Nanobody substitutions against beta-adaptin-like protein C

The target is beta-adaptin-like protein C from cotton (Gossypium), possibly a single domain of it. Its site combines two helical stretches with a loop and is largely hydrophobic, with a few polar side chains.

Target sequence: MASQSLEVKKLVYLYLLHYAEKRPNEALLSINCFQKDLGDPNPLVRAWALRTMAGIRLHVIAPLVLVAMGKCARDPSVYVRKCAAVLFQKYMICA

Starting nanobody, 112 residues: EVQLVESGGGLVQAGGSLRLSCVASGIIDYDDALAWYRQPPGNERDWVATIVEDAAGYADSVKGRFTVSRDNAKNTLYLQMNSLEPEDTATYYCWDMKKNIWGQGTLVTVSS

In silico complex, binder last:
């Protein structure tokens, strides 16, 4: 279940990171899908969703990313909590 | 379905203040991102501010002068605009990110 879905999400992630600054409206429309994935039962999917959202460097979504990081910092999975802590540090330096 | 209606625009002198409102016809989820954009005459729509829950972010051009807030009981998003400059002249729109819906806009004109 998760590995094939995650492979597809990784491809979307690479596309969004590569084109987000040039095509911000398209990146914004995709954010809702990753926001939904923050609730996925698989912690690898939750972590990739957060990483993807944080990697899209659009100021308009910065408050959304910060709220998501806070929620992931309280995630049941140690893996997700560690990802949130690392991403928060990097995100605040560039904000 | 859900409609967004902006109000509070008008003509104001430079240095003045205005408060814009955006009223939703339905419930807006607390975790929904709500934003203000503006479109200066003859230009593209520019991001102004976003609020999600209690977190807010602003474009550099308005930081320290504009404040976004929300009243969940009234399904209303606000934009308090202080120290207005002629460059702030634009039609202001509210946007609901989750539903991808826009209001019709309210015109703000700042005269020197």
């Amino acid at each position: 279940m998760a590995s094939q879905s995650l492979e597809v999400k990784k491809l979307v992630y690479l596309y969004l990171l590569h084109y987000a600054e040039k095509r911000p409206n398209e990146a914004l429309l995709s954010i809702n899908c990753f926001q939904k994935d923050l609730g996925d039962p698989n912690p690898l999917v939750r972590a990739w969703a957060l990483r993807t959202m944080a990697g899209i460097r659009l100021h308009v979504i910065a408050p959304l990313v910060l709220v998501a990081m806070g929620k992931c910092a309280r995630d049941p999975s140690v893996y997700v909590r560690k990802c949130a802590a690392v991403l928060f540090q990097k995100y605040m330096i560039c904000a | 379905e859900v409609q967004l209606v902006e109000s509070g625009g008008g003509l104001v002198q430079a240095g003045g203040s205005l408060r814009l409102s955006c009223v939703a016809s339905g419930i807006i989820d607390y975790d929904d991102a709500l934003a203000w954009y503006r479109q200066p005459p003859g230009n593209e729509r520019d991001w102004v501010a976003t609020i999600v829950e209690d977190a807010a972010g602003y474009a550099d051009s308005v930081k320290g002068r504009f404040t976004v807030s929300r009243d969940n009981a009234k399904n209303t998003l606000y934009l308090q605009m202080n120290s207005l400059e002629p460059e702030d002249t634009a039609t202001y729109y509210c946007w609901d990110m989750k539903k991808n819906i826009w209001g019709q806009g309210t015109l703000v004109t700042v005269s020197s």

All structures and changes in binding described here are computed predictions, unconfirmed by experiment. Numbering is sequential along each chain, and residues belong to the nanobody unless marked as the target's.

At the start, framework residues Y37 and W47 cover target V60, while CDR2 lies along target P63, L64, V67 and K71. CDR3 meets target L28, L29, I31, N32 and I61. Each step alters the running best, initially this design.

Step 1. What does V52A do in CDR2? Result: Computed binding is about level, and the running best stays. Alanine keeps valine's contacts with target P63 and L64 but misses target V67. A33 now meets target L64, which may compensate.

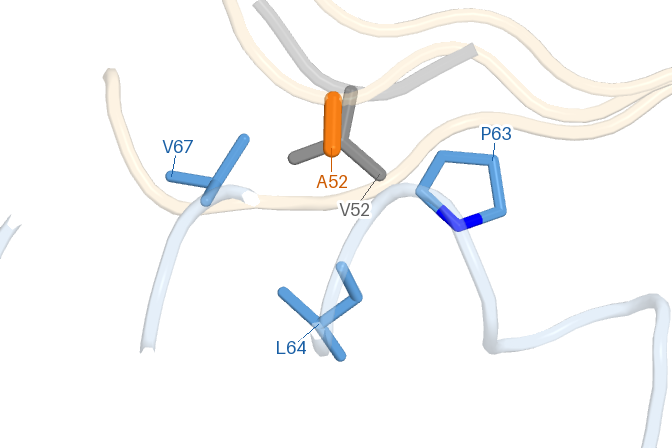
V52A beside target P63, L64 and V67, with the old side chain gray, the new one orange and target residues blue. Each close-up shows one of several predicted models, with close polar atoms joined by dashes; only those that persist from model to model count as bonds in the text.

Step 2. How does V52L fare? Result: It scores far below the running best. Valine rests against target P63, L64 and V67, whereas the leucine variant has no reliable placement. Leucine's shape may fit this patch poorly.

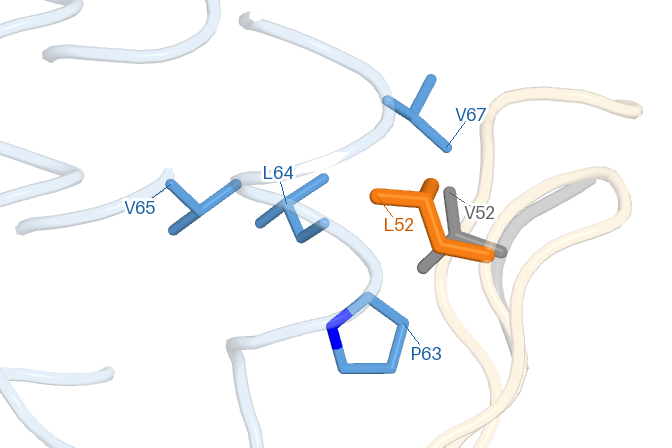
V52L overlaid on the earlier pose, near target P63, L64 and V67.

Step 3. What follows from T50F+G57N+K98R? Result: Computed binding goes down sharply. In the running best, T50 hydrogen-bonds to the backbone of target V60, G57 grazes target P63, and the K98 backbone bonds to target N32. The variant's position is uncertain, and no single substitution can be blamed.

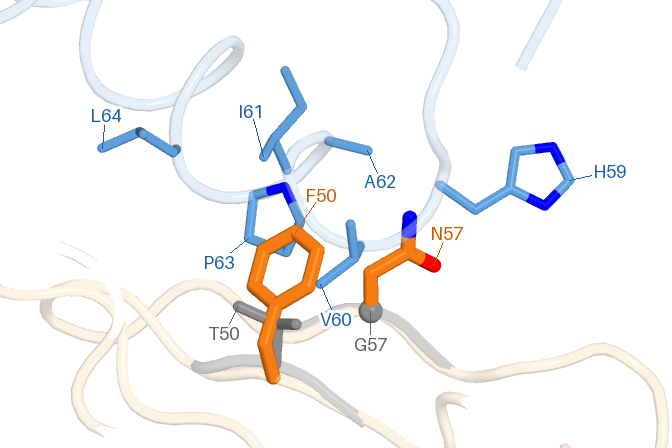
T50F+G57N on the earlier pose, with target V60 and P63.

Step 4. What is the effect of D31S+E53G+K98Q? Result: It is predicted to impair binding severely, and no dependable arrangement emerges. D31 in CDR1 only skims the target, but E53 forms a salt bridge with target K71. Glycine cannot replace that charge, which may contribute.

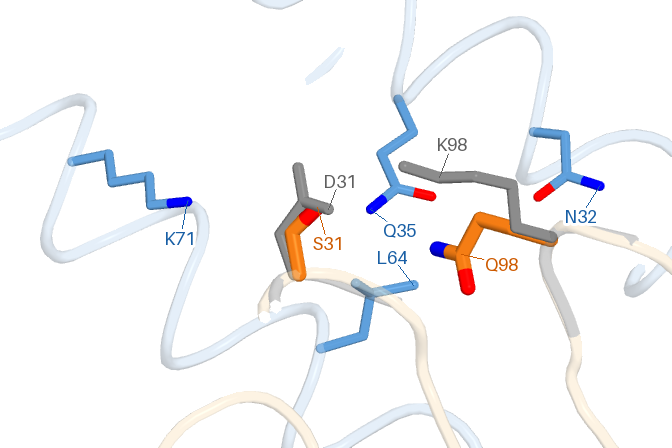
D31S+K98Q on the earlier pose, with target N32, Q35 and K71.

Step 5. How does V52E+K98L+N100W compare? Result: It scores far below the running best, with no clear docking position. The replaced residues touch the hydrophobic patch around target L64, target N32 and target L29, respectively. Placing a charge against that patch is one plausible cost.

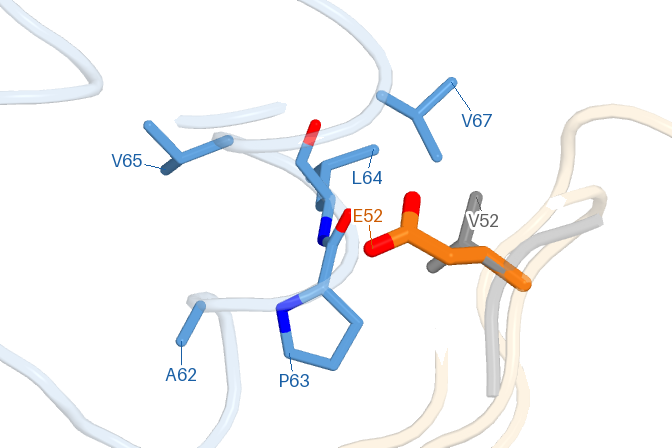
V52E on the earlier pose, beside target P63, L64 and V67.

Step 6. What happens with E53W+A55K+A56F? Result: The modelled interface deteriorates greatly. The salt bridge to target K71 becomes impossible, and large residues replace two alanines near target P63. Crowding is conceivable, but the geometry is too uncertain to tell.

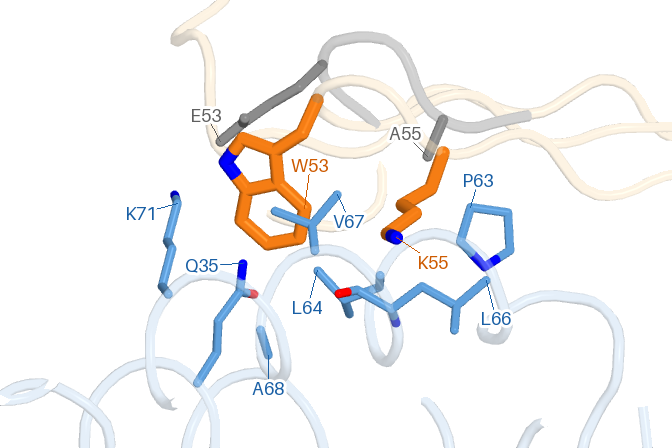
E53W+A55K on the earlier pose, with target P63, V67 and K71.

Step 7. What does A55V do? Result: It is predicted to improve binding and becomes the running best. Alanine touches only target P63, while valine also reaches target L66 and V67. Its extra methyl groups probably bury more of this nonpolar helix face. K98 also settles against target N32.

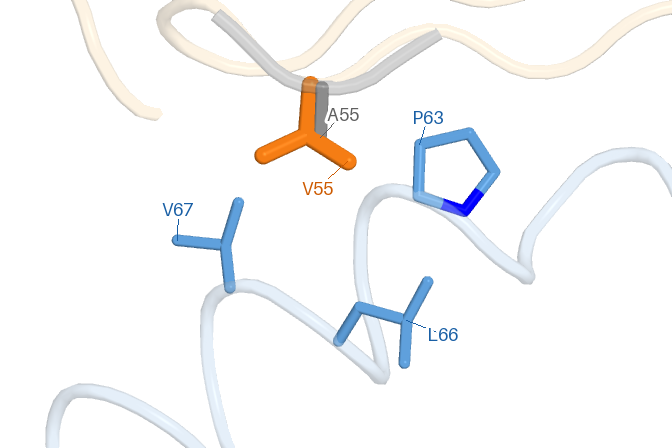
A55V with target P63, L66 and V67.

Step 8. How does D31H+V52I+N100V fare? Result: Computed binding goes down steeply. In the running best, the D31 backbone bonds to target Q35, V52 sits on the hydrophobic patch, and N100 brushes target L29. The variant cannot be placed reliably, so its contacts offer no explanation.

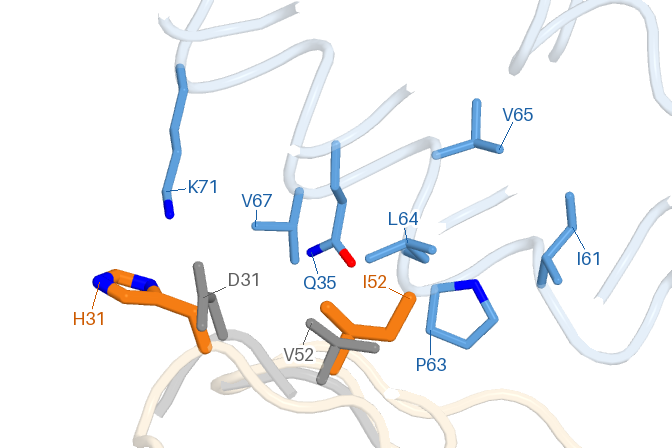
D31H+V52I on the earlier pose, near target Q35, L64 and V67.

Step 9. What comes of A56W? Result: It scores below the running best. Like alanine, tryptophan only grazes target P63, so the large ring appears to add no useful surface. K98 also loses its packing against target N32.

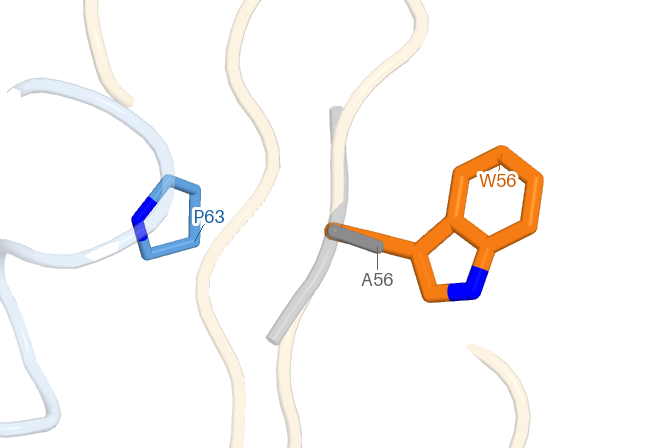
A56W beside target P63.

Step 10. What about D31R+V55T+G57P? Result: The combination is predicted to impair binding greatly and leaves the complex ill defined. Threonine puts a hydroxyl where V55 meets nonpolar target P63, L66 and V67, and proline restricts the CDR2 backbone. Either could matter, as could the charge reversal at position 31.

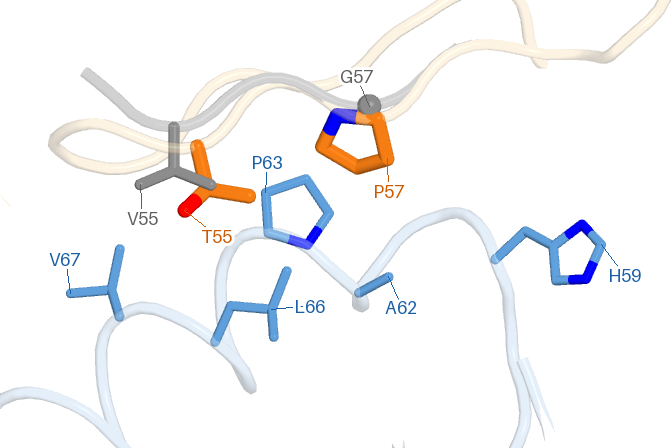
V55T+G57P on the earlier pose, with target P63, L66 and V67.

Step 11. How does G57R compare? Result: Computed binding goes down. Arginine lies against target P63 more fully than glycine, and T50 gains packing with target V60, but K98 loses its packing with target N32. A charge near this nonpolar surface may offset the added contact.

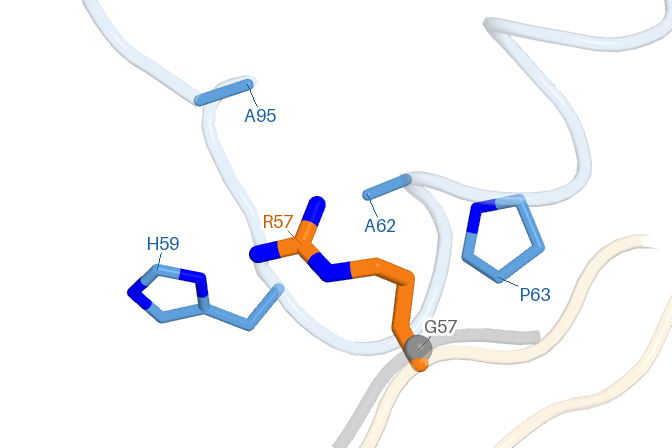
G57R with target H59, A62 and P63.

Step 12. What is the effect of T50S? Result: The modelled interface deteriorates. Serine keeps the hydrogen bond to target V60 and the contact with target P63. However, K98 lets go of target N32, and M97 moves from target I61 to target L64. Threonine's methyl group may help seat the nanobody as a whole.

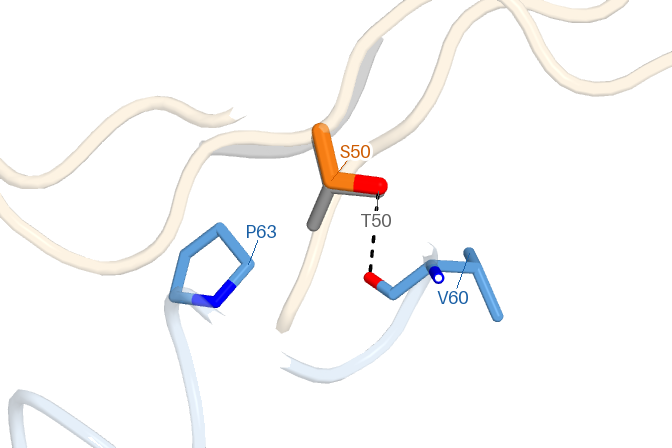
T50S with target V60 and P63.

Step 13. What happens with T50V+V52I+K98S? Result: It scores far below the running best, and the nanobody shifts. V50 lacks the hydroxyl that bonds to target V60, I52 moves toward target A68 and K71, and S98 touches target N32 without the backbone bond. W47 leaves target H59 and V60. Losing the anchor to that loop may permit the slide, though the substitutions are not separated.

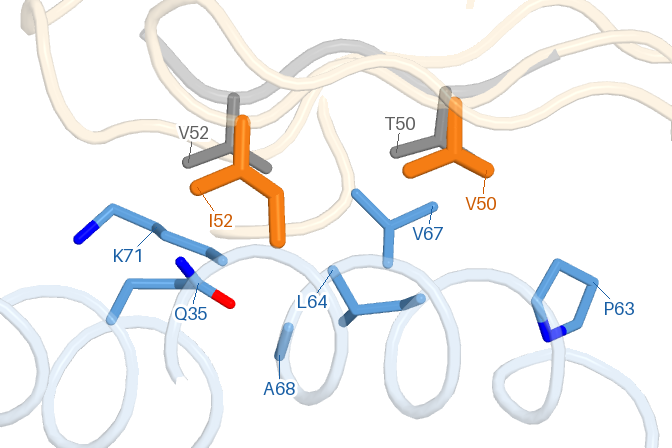
T50V+V52I with the old binder laid onto the new pose, near target P63, L64, V67 and K71.

Step 14. What follows from E53D+G57Y+M97F? Result: The modelled interface deteriorates severely, leaving no trustworthy arrangement. Aspartate shortens the side chain that reaches target K71, tyrosine adds bulk near target P63, and a rigid ring replaces methionine against target I31 and I61. Any of these could disturb the fit.

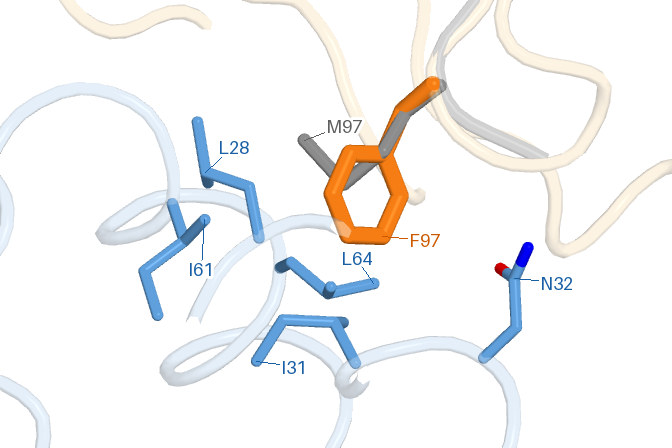
M97F on the earlier pose, with target L28, I31 and I61.

Step 15. What does K98T do in CDR3? Result: Computed binding goes up, and the substitution joins the running best. Lysine engages target N32, whereas threonine touches and hydrogen-bonds to target Q35. A short hydroxyl side chain seems to suit that amide. D31 also gains a salt bridge to target K71, and M97 trades target I61 for target V60.

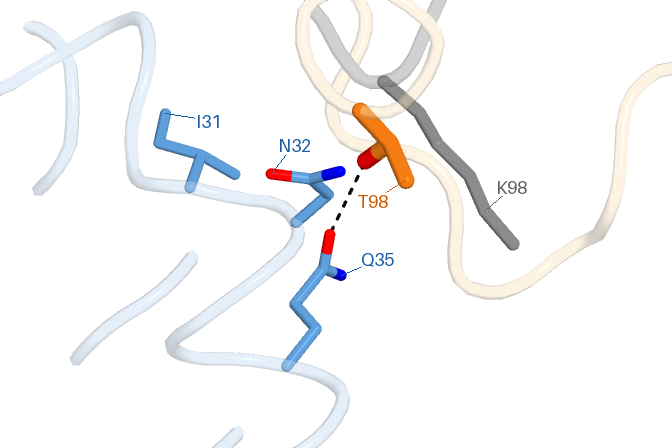
K98T with target I31, N32 and Q35.

Step 16. How does V52A+M97L+T98S fare? Result: It scores about level with the running best and is not kept. A52 gives up target V67 as A33 gains target L64. L97 swaps target V60 for target L28, and S98 keeps the bond to target Q35 without the packing. Gains and losses may cancel.

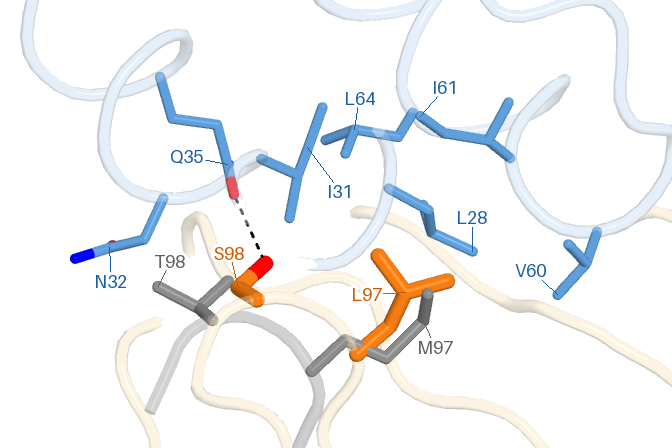
M97L+T98S with target L28, I31, Q35 and V60.

Step 17. What comes of D31S+D54T+M97I? Result: The modelled interface improves, and all three substitutions are carried forward. I97 meets target L28 and I61 instead of target I31 and V60. S31 keeps the backbone bond to target Q35 but loses the salt bridge, while position 54 has no lasting contact before or after. A33 gains target L64 and T50 packs against target V60, although V55 leaves target L66. Better hydrophobic fit is plausible, but the credit belongs to the set.

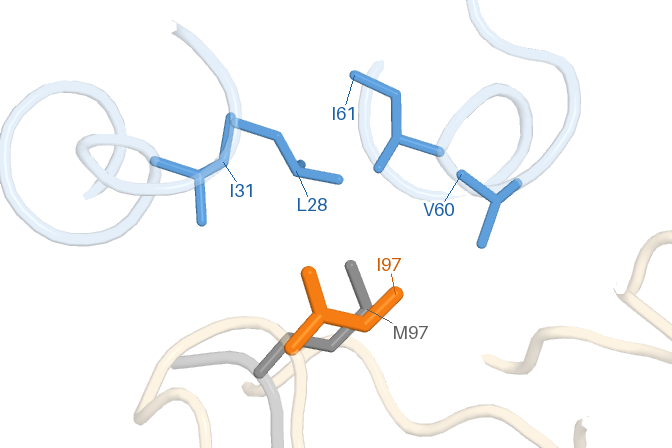
M97I with target L28, I31, V60 and I61.

Step 18. What about T50N? Result: It is predicted to impair binding severely, with no convincing placement. Threonine bonds to the target V60 backbone while nestling against target V60 and P63. Asparagine's longer, more polar side chain probably cannot do both.

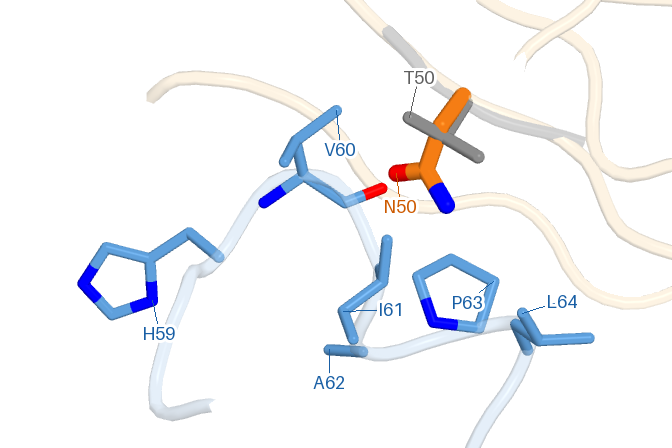
T50N on the earlier pose, beside target V60 and P63.

Step 19. How does V52Y+V55I+T98L compare? Result: It scores below the running best. Y52 keeps the hydrophobic patch and bonds to target Q35, I55 reaches target L66, and L98 exchanges its hydrogen bond for added contact with target I31 and L64. Meanwhile, S31 loses its bond to target Q35, T50 its packing with target V60, and I97 its contact with target L28. The larger residues may displace their neighbours.

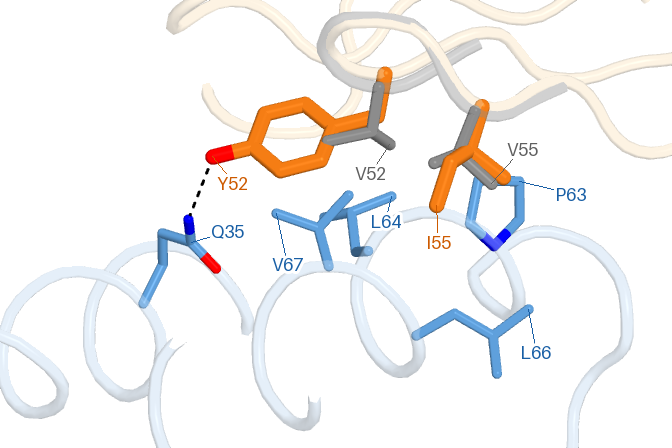
V52Y+V55I with target Q35, P63, L66 and V67.

The overall best is the design from step 17. It carries D31S+D54T+A55V+M97I+K98T, scores far above the start and has a confidently predicted interface.

Final sequence: EVQLVESGGGLVQAGGSLRLSCVASGIIDYSDALAWYRQPPGNERDWVATIVETVAGYADSVKGRFTVSRDNAKNTLYLQMNSLEPEDTATYYCWDITKNIWGQGTLVTVSS

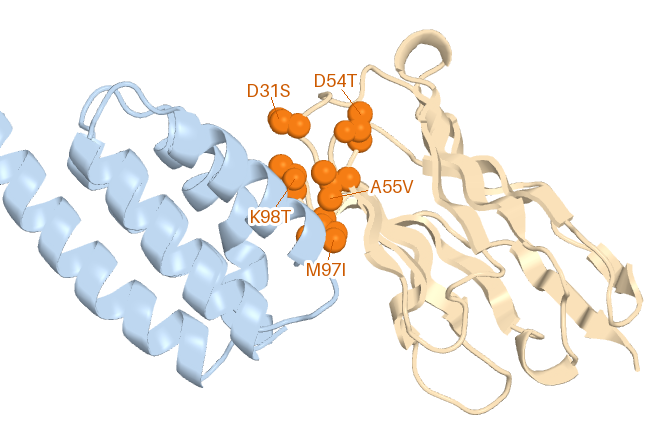
The final complex, with the target pale blue, the nanobody pale orange and side chains that differ from the start as orange spheres.

What does this target want from a binder? The predictions favor compact hydrophobic side chains supported by a few polar anchors. Valines at 52 and 55 cover the helix face around target P63 and V67, with alanine tolerated at 52. Y37 and W47 hold the loop around target V60, W95 meets target L28, and I97 spans target L28 and I61.

Among polar contacts, the predictions favor threonine at 50 for the target V60 backbone and threonine at 98 for target Q35. E53 retains its salt bridge to target K71, though it is never changed alone. They argue against serine or asparagine at 50, leucine at 52, tryptophan at 56 and arginine at 57, and against added bulk that comes at the expense of contacts elsewhere.